User: What surface does this nanobody cover on its target, a NIPSNAP family containing protein from Actinomycetes?

Target: MLYEVREYMVIPGRLSTVIELFNEVTLGLFAKHEMDLVHIGRTWIGQESLNELVYTMRFNDLAEMESKWTAFLQDPEWIAAITAKEADGPLYQSIRRRLLDPGPFDVKAG

Starting nanobody: QVQLVESGGGLVQAEGSLRLSCLVSGDVLSIYLMGWYRQAPGKQREFVARISSSDRIYYADSVRGRFTISKDNSKKTLYLQMGSLQPEDTAVYYCRLDSFGLYWGQGTQVTVSS

Structure prediction before any mutation:
């Protein structure tokens, strides 16, 4: 099991367009490709709070992550959506990624 | 570390042609979308062209029919063939690679004189 934390630094003025892209297309494509979205939110308090969203994906292993992201990124619906949303310029300044191994922590359910 | 290096920019007369190259170097897991953007002085950066790993190609309306995007996977190089250049095409041209992350080149200047 691994978690991928993705931090999207959005170009100023483009955050509403990114939210539209996620709600209209991206979240549906996560479901279509059976990608397990753990949480998503926009940063409320932090250095990048005005122009950042953060989400975490769960995968069984690295091979599943690569396979599912490849299928997502090649999906014609995704490519058409990002091309349309970026007609007026790019959405993202950068995307930061972390891959987390949840072991060896013994986290107990409350 | 992934790096994108653009080349092929320069000064060209109106109606002229240029070919831009973008060399991808470093450890890249996969290359899924590659594209060109441009930024003229005082303007926002704008989309120019994009090619997917399955060779689907998209152009901005302002360059359709004049510019051709292509790639050479064996050389890890993206190209932009620019024809019928006009002064309004003057800009810094940036290569972008969308893999699991997102990477920008530093840009190459294209100047089209009248």
């Amino acid at each position: 099991m691994l978690y991928e934390v993705r931090e999207y630094m959005v170009i100023p003025g483009r955050l509403s367009t990114v939210i539209e892209l996620f709600n209209e297309v991206t979240l549906g494509l996560f479901a279509k490709h059976e990608m397990d979205l753990v949480h998503i939110g926009r940063t409320w308090i932090g250095q990048e709070s005005l122009n950042e969203l953060v989400y975490t994906m769960r995968f069984n292993d690295l091979a599943e992550m690569e396979s599912k992201w490849t299928a997502f990124l090649q999906d014609p619906e995704w490519i058409a959506a990002i091309t349309a949303k970026e007609a007026d310029g790019p959405l993202y300044q950068s995307i930061r990624r972390r891959l987390l191994d949840p072991g060896p922590f013994d986290v107990k359910a409350g | 570390q992934v790096q994108l290096v653009e080349s092929g920019g320069g000064l060209v007369q109106a109606e002229g042609s240029l070919r831009l190259s973008c060399l991808v170097s470093g450890d890249v897991l996969s290359i899924y979308l590659m594209g060109w953007y441009r930024q003229a002085p005082g303007k926002q950066r704008e989309f120019v062209a994009r090619i997917s790993s399955s060779d689907r190609i998209y152009y901005a309306d302002s360059v359709r029919g004049r510019f051709t995007i292509s790639k050479d996977n064996s050389k890890k190089t993206l190209y932009l063939q620019m024809g019928s250049l006009q002064p309004e095409d003057t800009a810094v041209y940036y290569c972008r690679l969308d893999s699991f992350g997102l990477y920008w080149g530093q840009g190459t200047q294209v100047t089209v004189s009248s």

Advisor: It covers a helical stretch of the target from Glu66 to Glu86, the loop carrying Pro90 and Tyr92, and strand residues Arg6 and Ile95. Numbering is sequential along each chain, not an antibody scheme. All structures and binding outcomes here are computational estimates, and none has been measured. Each mutant is built from and compared with the reference, the best design so far.

User: What does R50L do? In the binder's CDR2, Arg50 hydrogen-bonds to target Thr83 and forms a salt bridge with Glu86.

Advisor: Predicted binding is greatly reduced, and no reliable complex emerges. Leucine can make neither polar interaction, which probably explains the loss.

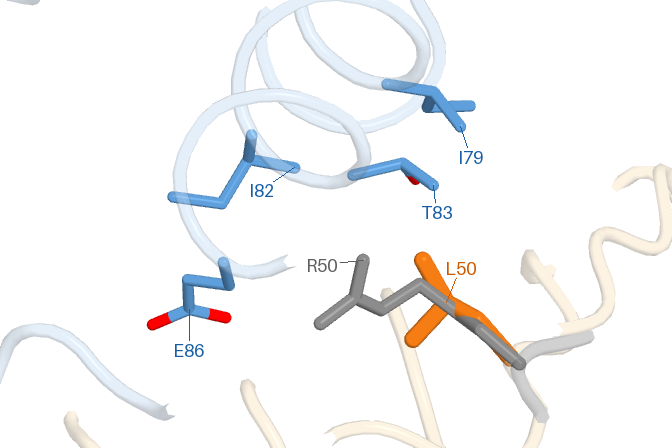
R50L is shown with the old side chain gray, the new one orange, and target Ile79, Ile82, Thr83 and Glu86 blue. Only one of the repeated predictions is pictured each time, with dashes for its possible hydrogen bonds; the text counts only contacts that most of the models share.

User: What about Y32F with D98Y? Tyr32 in CDR1 hydrogen-bonds to target Thr70 and rests against it and Leu73, while Asp98 in CDR3 has no stable partner.

Advisor: This mutant scores above the start and becomes the reference. Phe32 meets target Thr70, Leu73 and Gln74, and Tyr98 reaches target Trp78 and Ile82. The added hydrophobic contact may help, though this pair alone cannot assign credit.

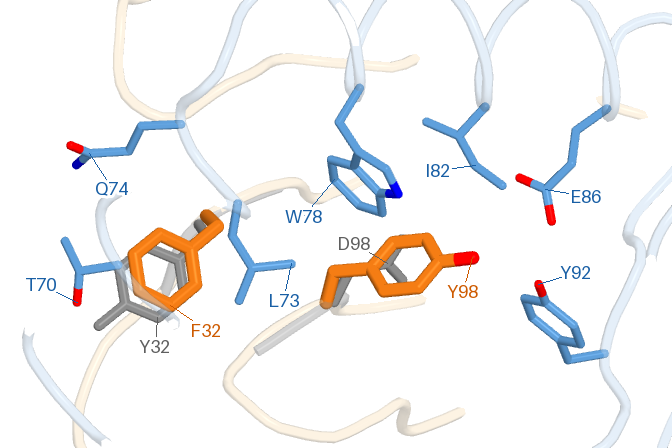
Y32F and D98Y appear with target Thr70, Leu73, Gln74, Trp78 and Ile82.

User: And Y98K, replacing the ring that lies against target Trp78 and Ile82?

Advisor: It scores far below the reference, with no dependable placement of the binder. A charged lysine likely suits this hydrophobic patch poorly.

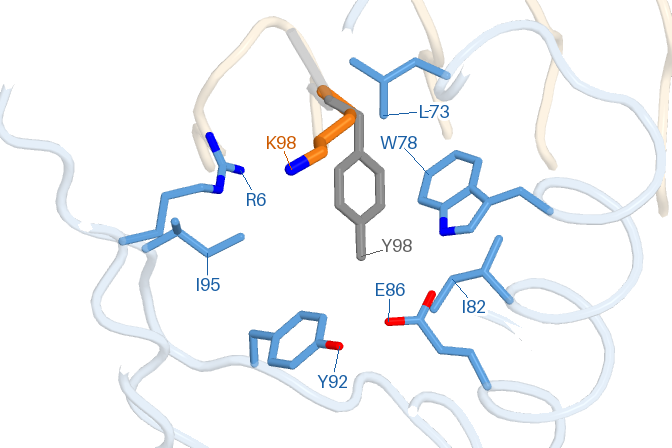
Y98K is shown near target Trp78, Ile82 and Glu86.

User: Leu102 in CDR3 contacts target Tyr92 and Ile95. How does L102I fare?

Advisor: Predicted binding is reduced. Isoleucine keeps both partners and adds target Ser94, and hydrogen bonds appear elsewhere, so the contacts do not explain the drop.

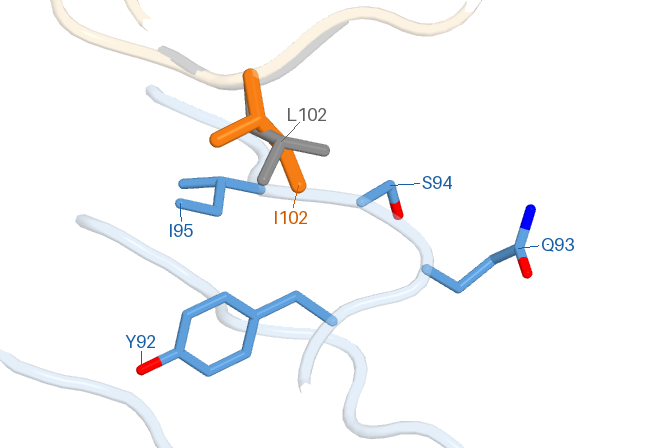
L102I appears beside target Tyr92, Ser94 and Ile95.

User: Ser53 in CDR2 only grazes target Gln74. What happens with S53N?

Advisor: Predicted binding is essentially unchanged, so serine stays. Asparagine grazes the same residue, suggesting a peripheral position.

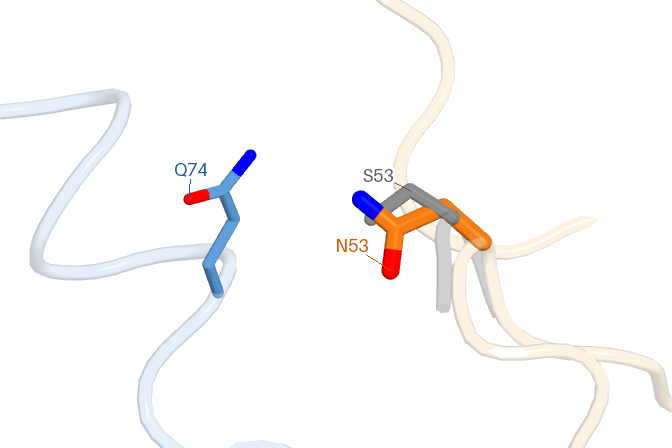
S53N is shown with target Gln74.

User: What about F100A? Phe100 in CDR3 nestles against target Glu66, Trp69 and Leu73, while its backbone hydrogen-bonds to target Arg6 and Arg97.

Advisor: The swap is computed to be strongly unfavorable, leaving no convincing complex. The ring probably anchors the loop by filling space that a methyl group cannot.

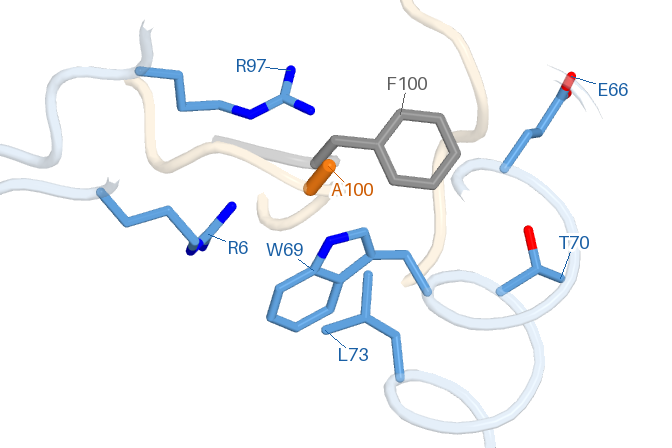
F100A appears among target Arg6, Glu66, Trp69, Leu73 and Arg97.

User: Tyr58 in CDR2 leans on target Ile79 and Thr83. What does Y58Q do?

Advisor: Predicted binding is improved, making this the reference. Gln58 only brushes target Thr83, but binder Arg50 now presses against that residue. Target Glu86 gains hydrogen bonds from binder Tyr98 and, at its backbone, from Arg50, while losing its Arg50 salt bridge and its bond to binder Tyr37. The benefit may come from this rearrangement.

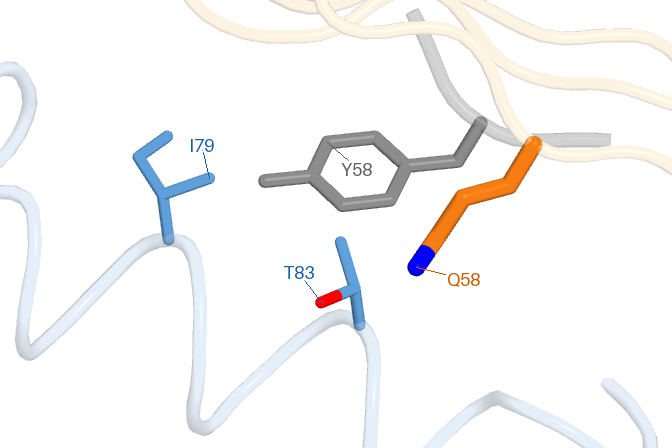
Y58Q is shown with target Ile79 and Thr83.

User: And L33S with F100Y? Leu33 in CDR1 touches target Thr83, and Phe100 still sits against target Glu66, Trp69 and Leu73, its backbone bonded to Arg6.

Advisor: This mutant falls far below the reference and cannot be placed reliably. Losing leucine's bulk or burying a new hydroxyl could be responsible, but the effects cannot be separated.

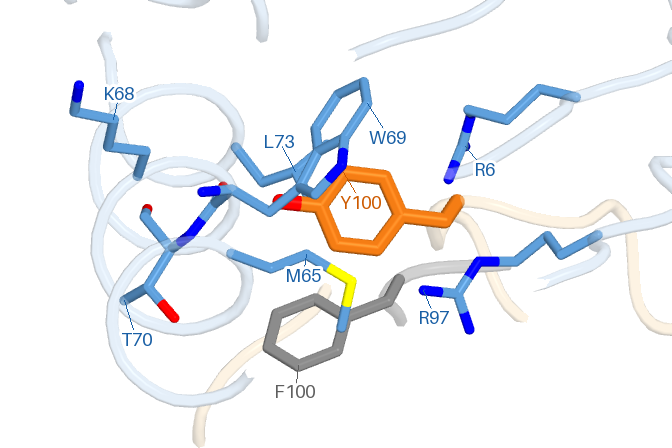
F100Y is laid onto the earlier design's pose, near target Arg6, Trp69 and Leu73.

User: Gly101 in CDR3 makes only slight contact with target Arg97. How about G101E?

Advisor: Predicted binding is sharply reduced. Glutamate lies against Arg97 without forming a salt bridge, and binder Arg50 and Tyr98 lose their hydrogen bonds to target Glu86, although other contacts appear. The loop may need glycine's small size or flexibility.

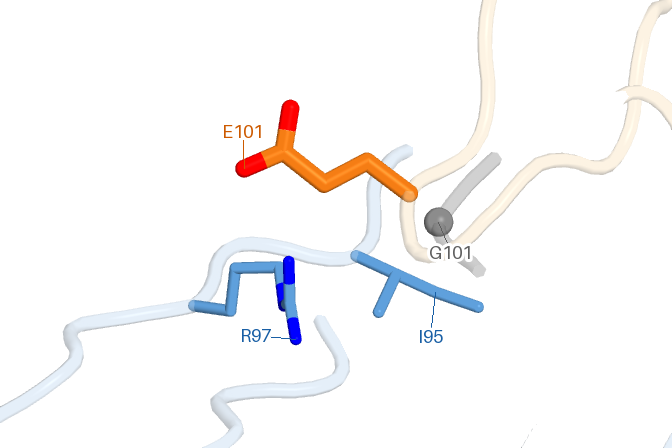
G101E appears with target Ile95 and Arg97.

User: What does S99L do, where Ser99 in CDR3 skims target Leu73?

Advisor: It is computed to be highly unfavorable, and the binding arrangement becomes uncertain. So faint a contact does not explain that; perhaps leucine crowds the loop.

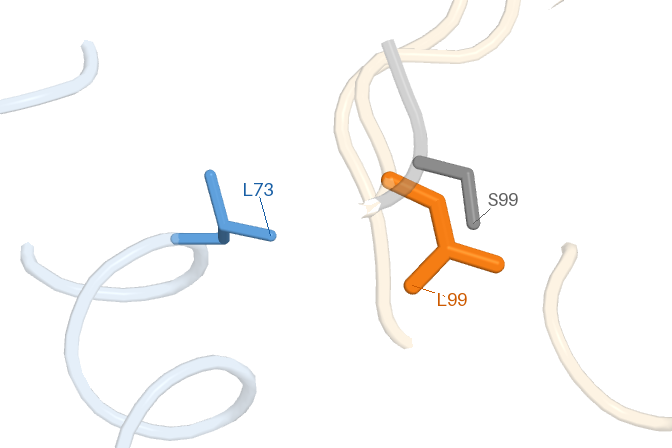
S99L is shown beside target Leu73.

User: Binder Leu102 now rests on target Ser94 and Ile95. What about L102F?

Advisor: The mutant scores far below the reference. The ring contacts target Trp78, Tyr92 and Ile95, while binder Tyr37 leaves target Gly89 and Arg50 loses its bond to the target backbone. The extra bulk may shift the binder.

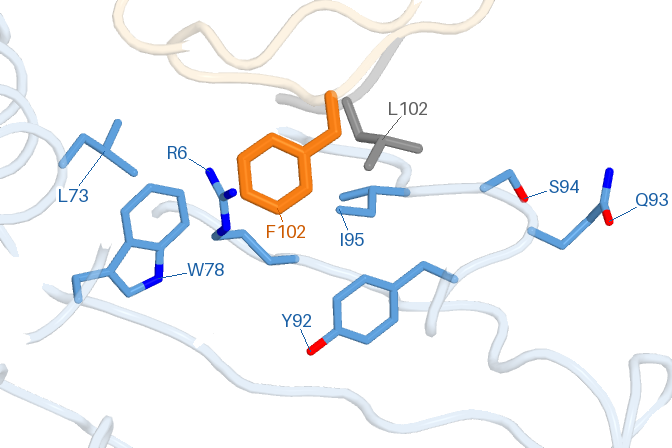
L102F appears among target Trp78, Tyr92, Ser94 and Ile95.

User: Ser30 in CDR1 has no consistent target contact. What comes of S30G?

Advisor: Predicted binding is improved, and the swap joins the reference. Gly30 has no steady partner either, but binder Ser52 now meets target Ile79, and Tyr98 settles against target Glu86 and Tyr92. Glycine's backbone freedom may help indirectly.

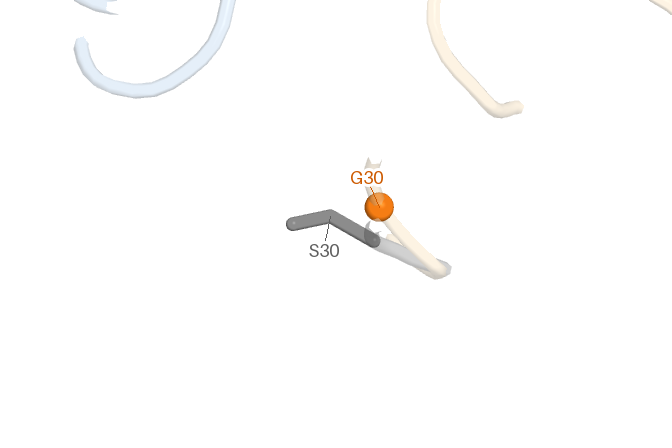
S30G is shown with no target residue close enough to draw.

User: And Y98F? Binder Tyr98 now contacts target Trp78, Ile82, Glu86 and Tyr92, with a hydrogen bond to Glu86.

Advisor: The swap is computed to be unfavorable. Phenylalanine keeps the hydrophobic partners but loses Glu86, suggesting that the hydroxyl contributes.

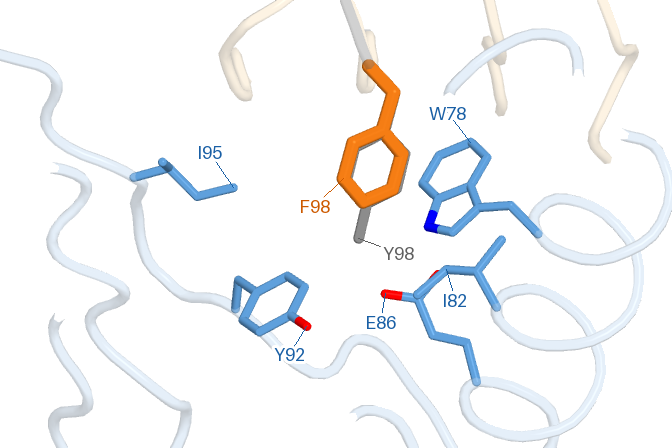
Y98F appears with target Trp78, Ile82, Glu86 and Tyr92.

User: What if Y98I replaces that same tyrosine, with those same partners?

Advisor: It scores below the reference. Isoleucine retains only target Trp78, probably because it cannot span the patch.

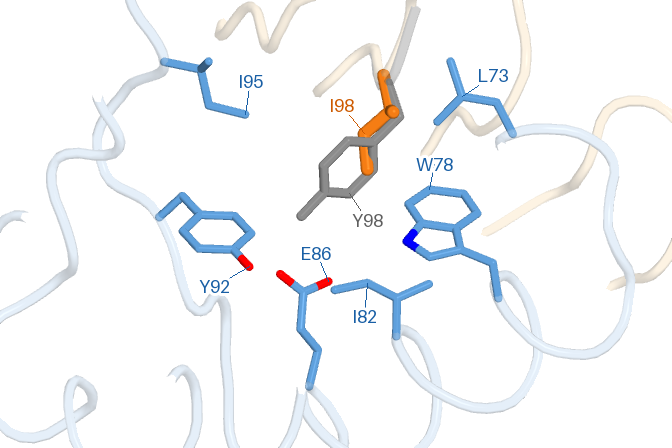
Y98I is shown among target Leu73, Trp78, Ile82 and Tyr92.

User: Binder Phe32 lies against target Thr70, Leu73 and Gln74. What does the reversal F32Y do?

Advisor: Predicted binding is about the same, so phenylalanine stays. Tyrosine keeps those contacts and restores the hydrogen bond to Thr70 without evident benefit. This suggests that D98Y drives the earlier paired gain.

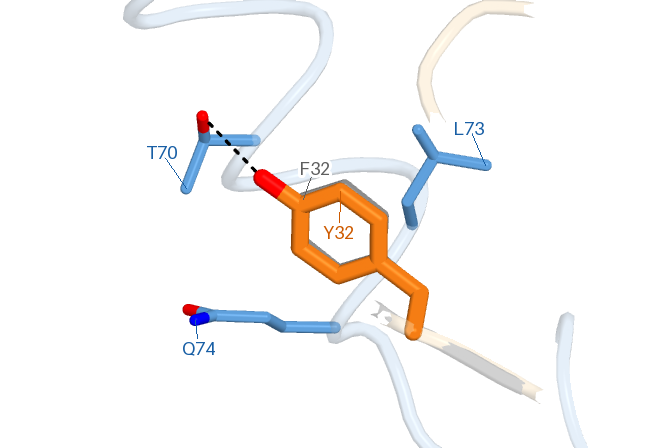
F32Y appears beside target Thr70, Leu73 and Gln74.

User: How about Y98V, given the tyrosine's reach across target Trp78, Ile82, Glu86 and Tyr92?

Advisor: Predicted binding is greatly reduced. Valine loses all those partners and merely brushes target Leu73, so it is likely too short.

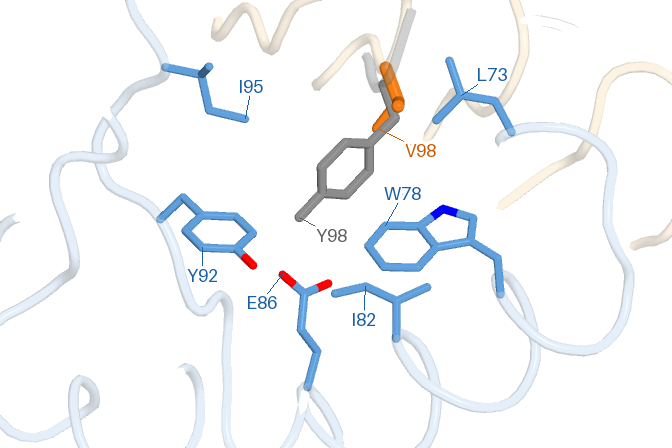
Y98V is shown with target Leu73, Trp78, Ile82 and Glu86.

User: What about S52T with L102I? Ser52 in CDR2 touches target Ile79, and Leu102 touches target Tyr92 and Ile95.

Advisor: The pair scores below the reference. Both positions keep their partners and Ile102 adds target Ser94, but binder Tyr98 loses target Tyr92. L102I is also unfavorable alone in the predictions, so it may account for this; the effect of S52T is unresolved.

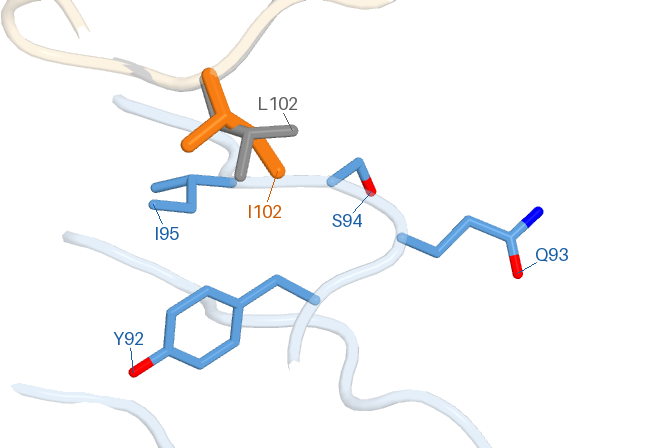
L102I appears with target Tyr92, Gln93, Ser94 and Ile95.

User: Which design is best overall?

Advisor: The one carrying S30G, Y32F, Y58Q and D98Y, which scores far above the start and has a confidently predicted interface.

Final nanobody: QVQLVESGGGLVQAEGSLRLSCLVSGDVLGIFLMGWYRQAPGKQREFVARISSSDRIQYADSVRGRFTISKDNSKKTLYLQMGSLQPEDTAVYYCRLYSFGLYWGQGTQVTVSS

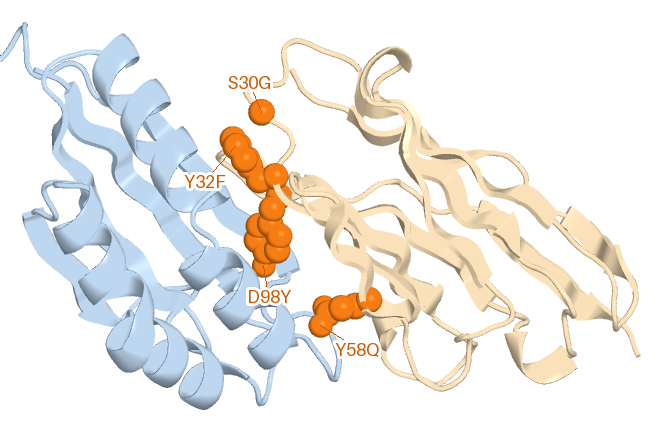
The final complex shows the target pale blue, the binder pale orange, and side chains that differ from the start as orange spheres.

User: What does this target want from a binder?

Advisor: The predictions favor aromatic anchors in CDR3: phenylalanine at 100 against target Glu66, Trp69 and Leu73, and tyrosine at 98, spanning target Trp78, Ile82 and Tyr92 while hydrogen-bonding to Glu86. They also favor arginine at binder position 50, which joins binder Arg96 in salt bridges to that glutamate in the final model. At 102, leucine suits target Tyr92 and Ile95 better than isoleucine or phenylalanine does. Framework Tyr37 and Trp104 cover target Pro90, though no swap tests them.

Around this core, the predictions prefer glycine at binder position 30 and glutamine at 58, and accept phenylalanine or tyrosine at 32 and serine or asparagine at 53. They argue against lysine or shorter aliphatic side chains at 98, removing the ring at 100, and replacing the small Ser99 with leucine or Gly101 with glutamate, even though those residues hardly touch the target.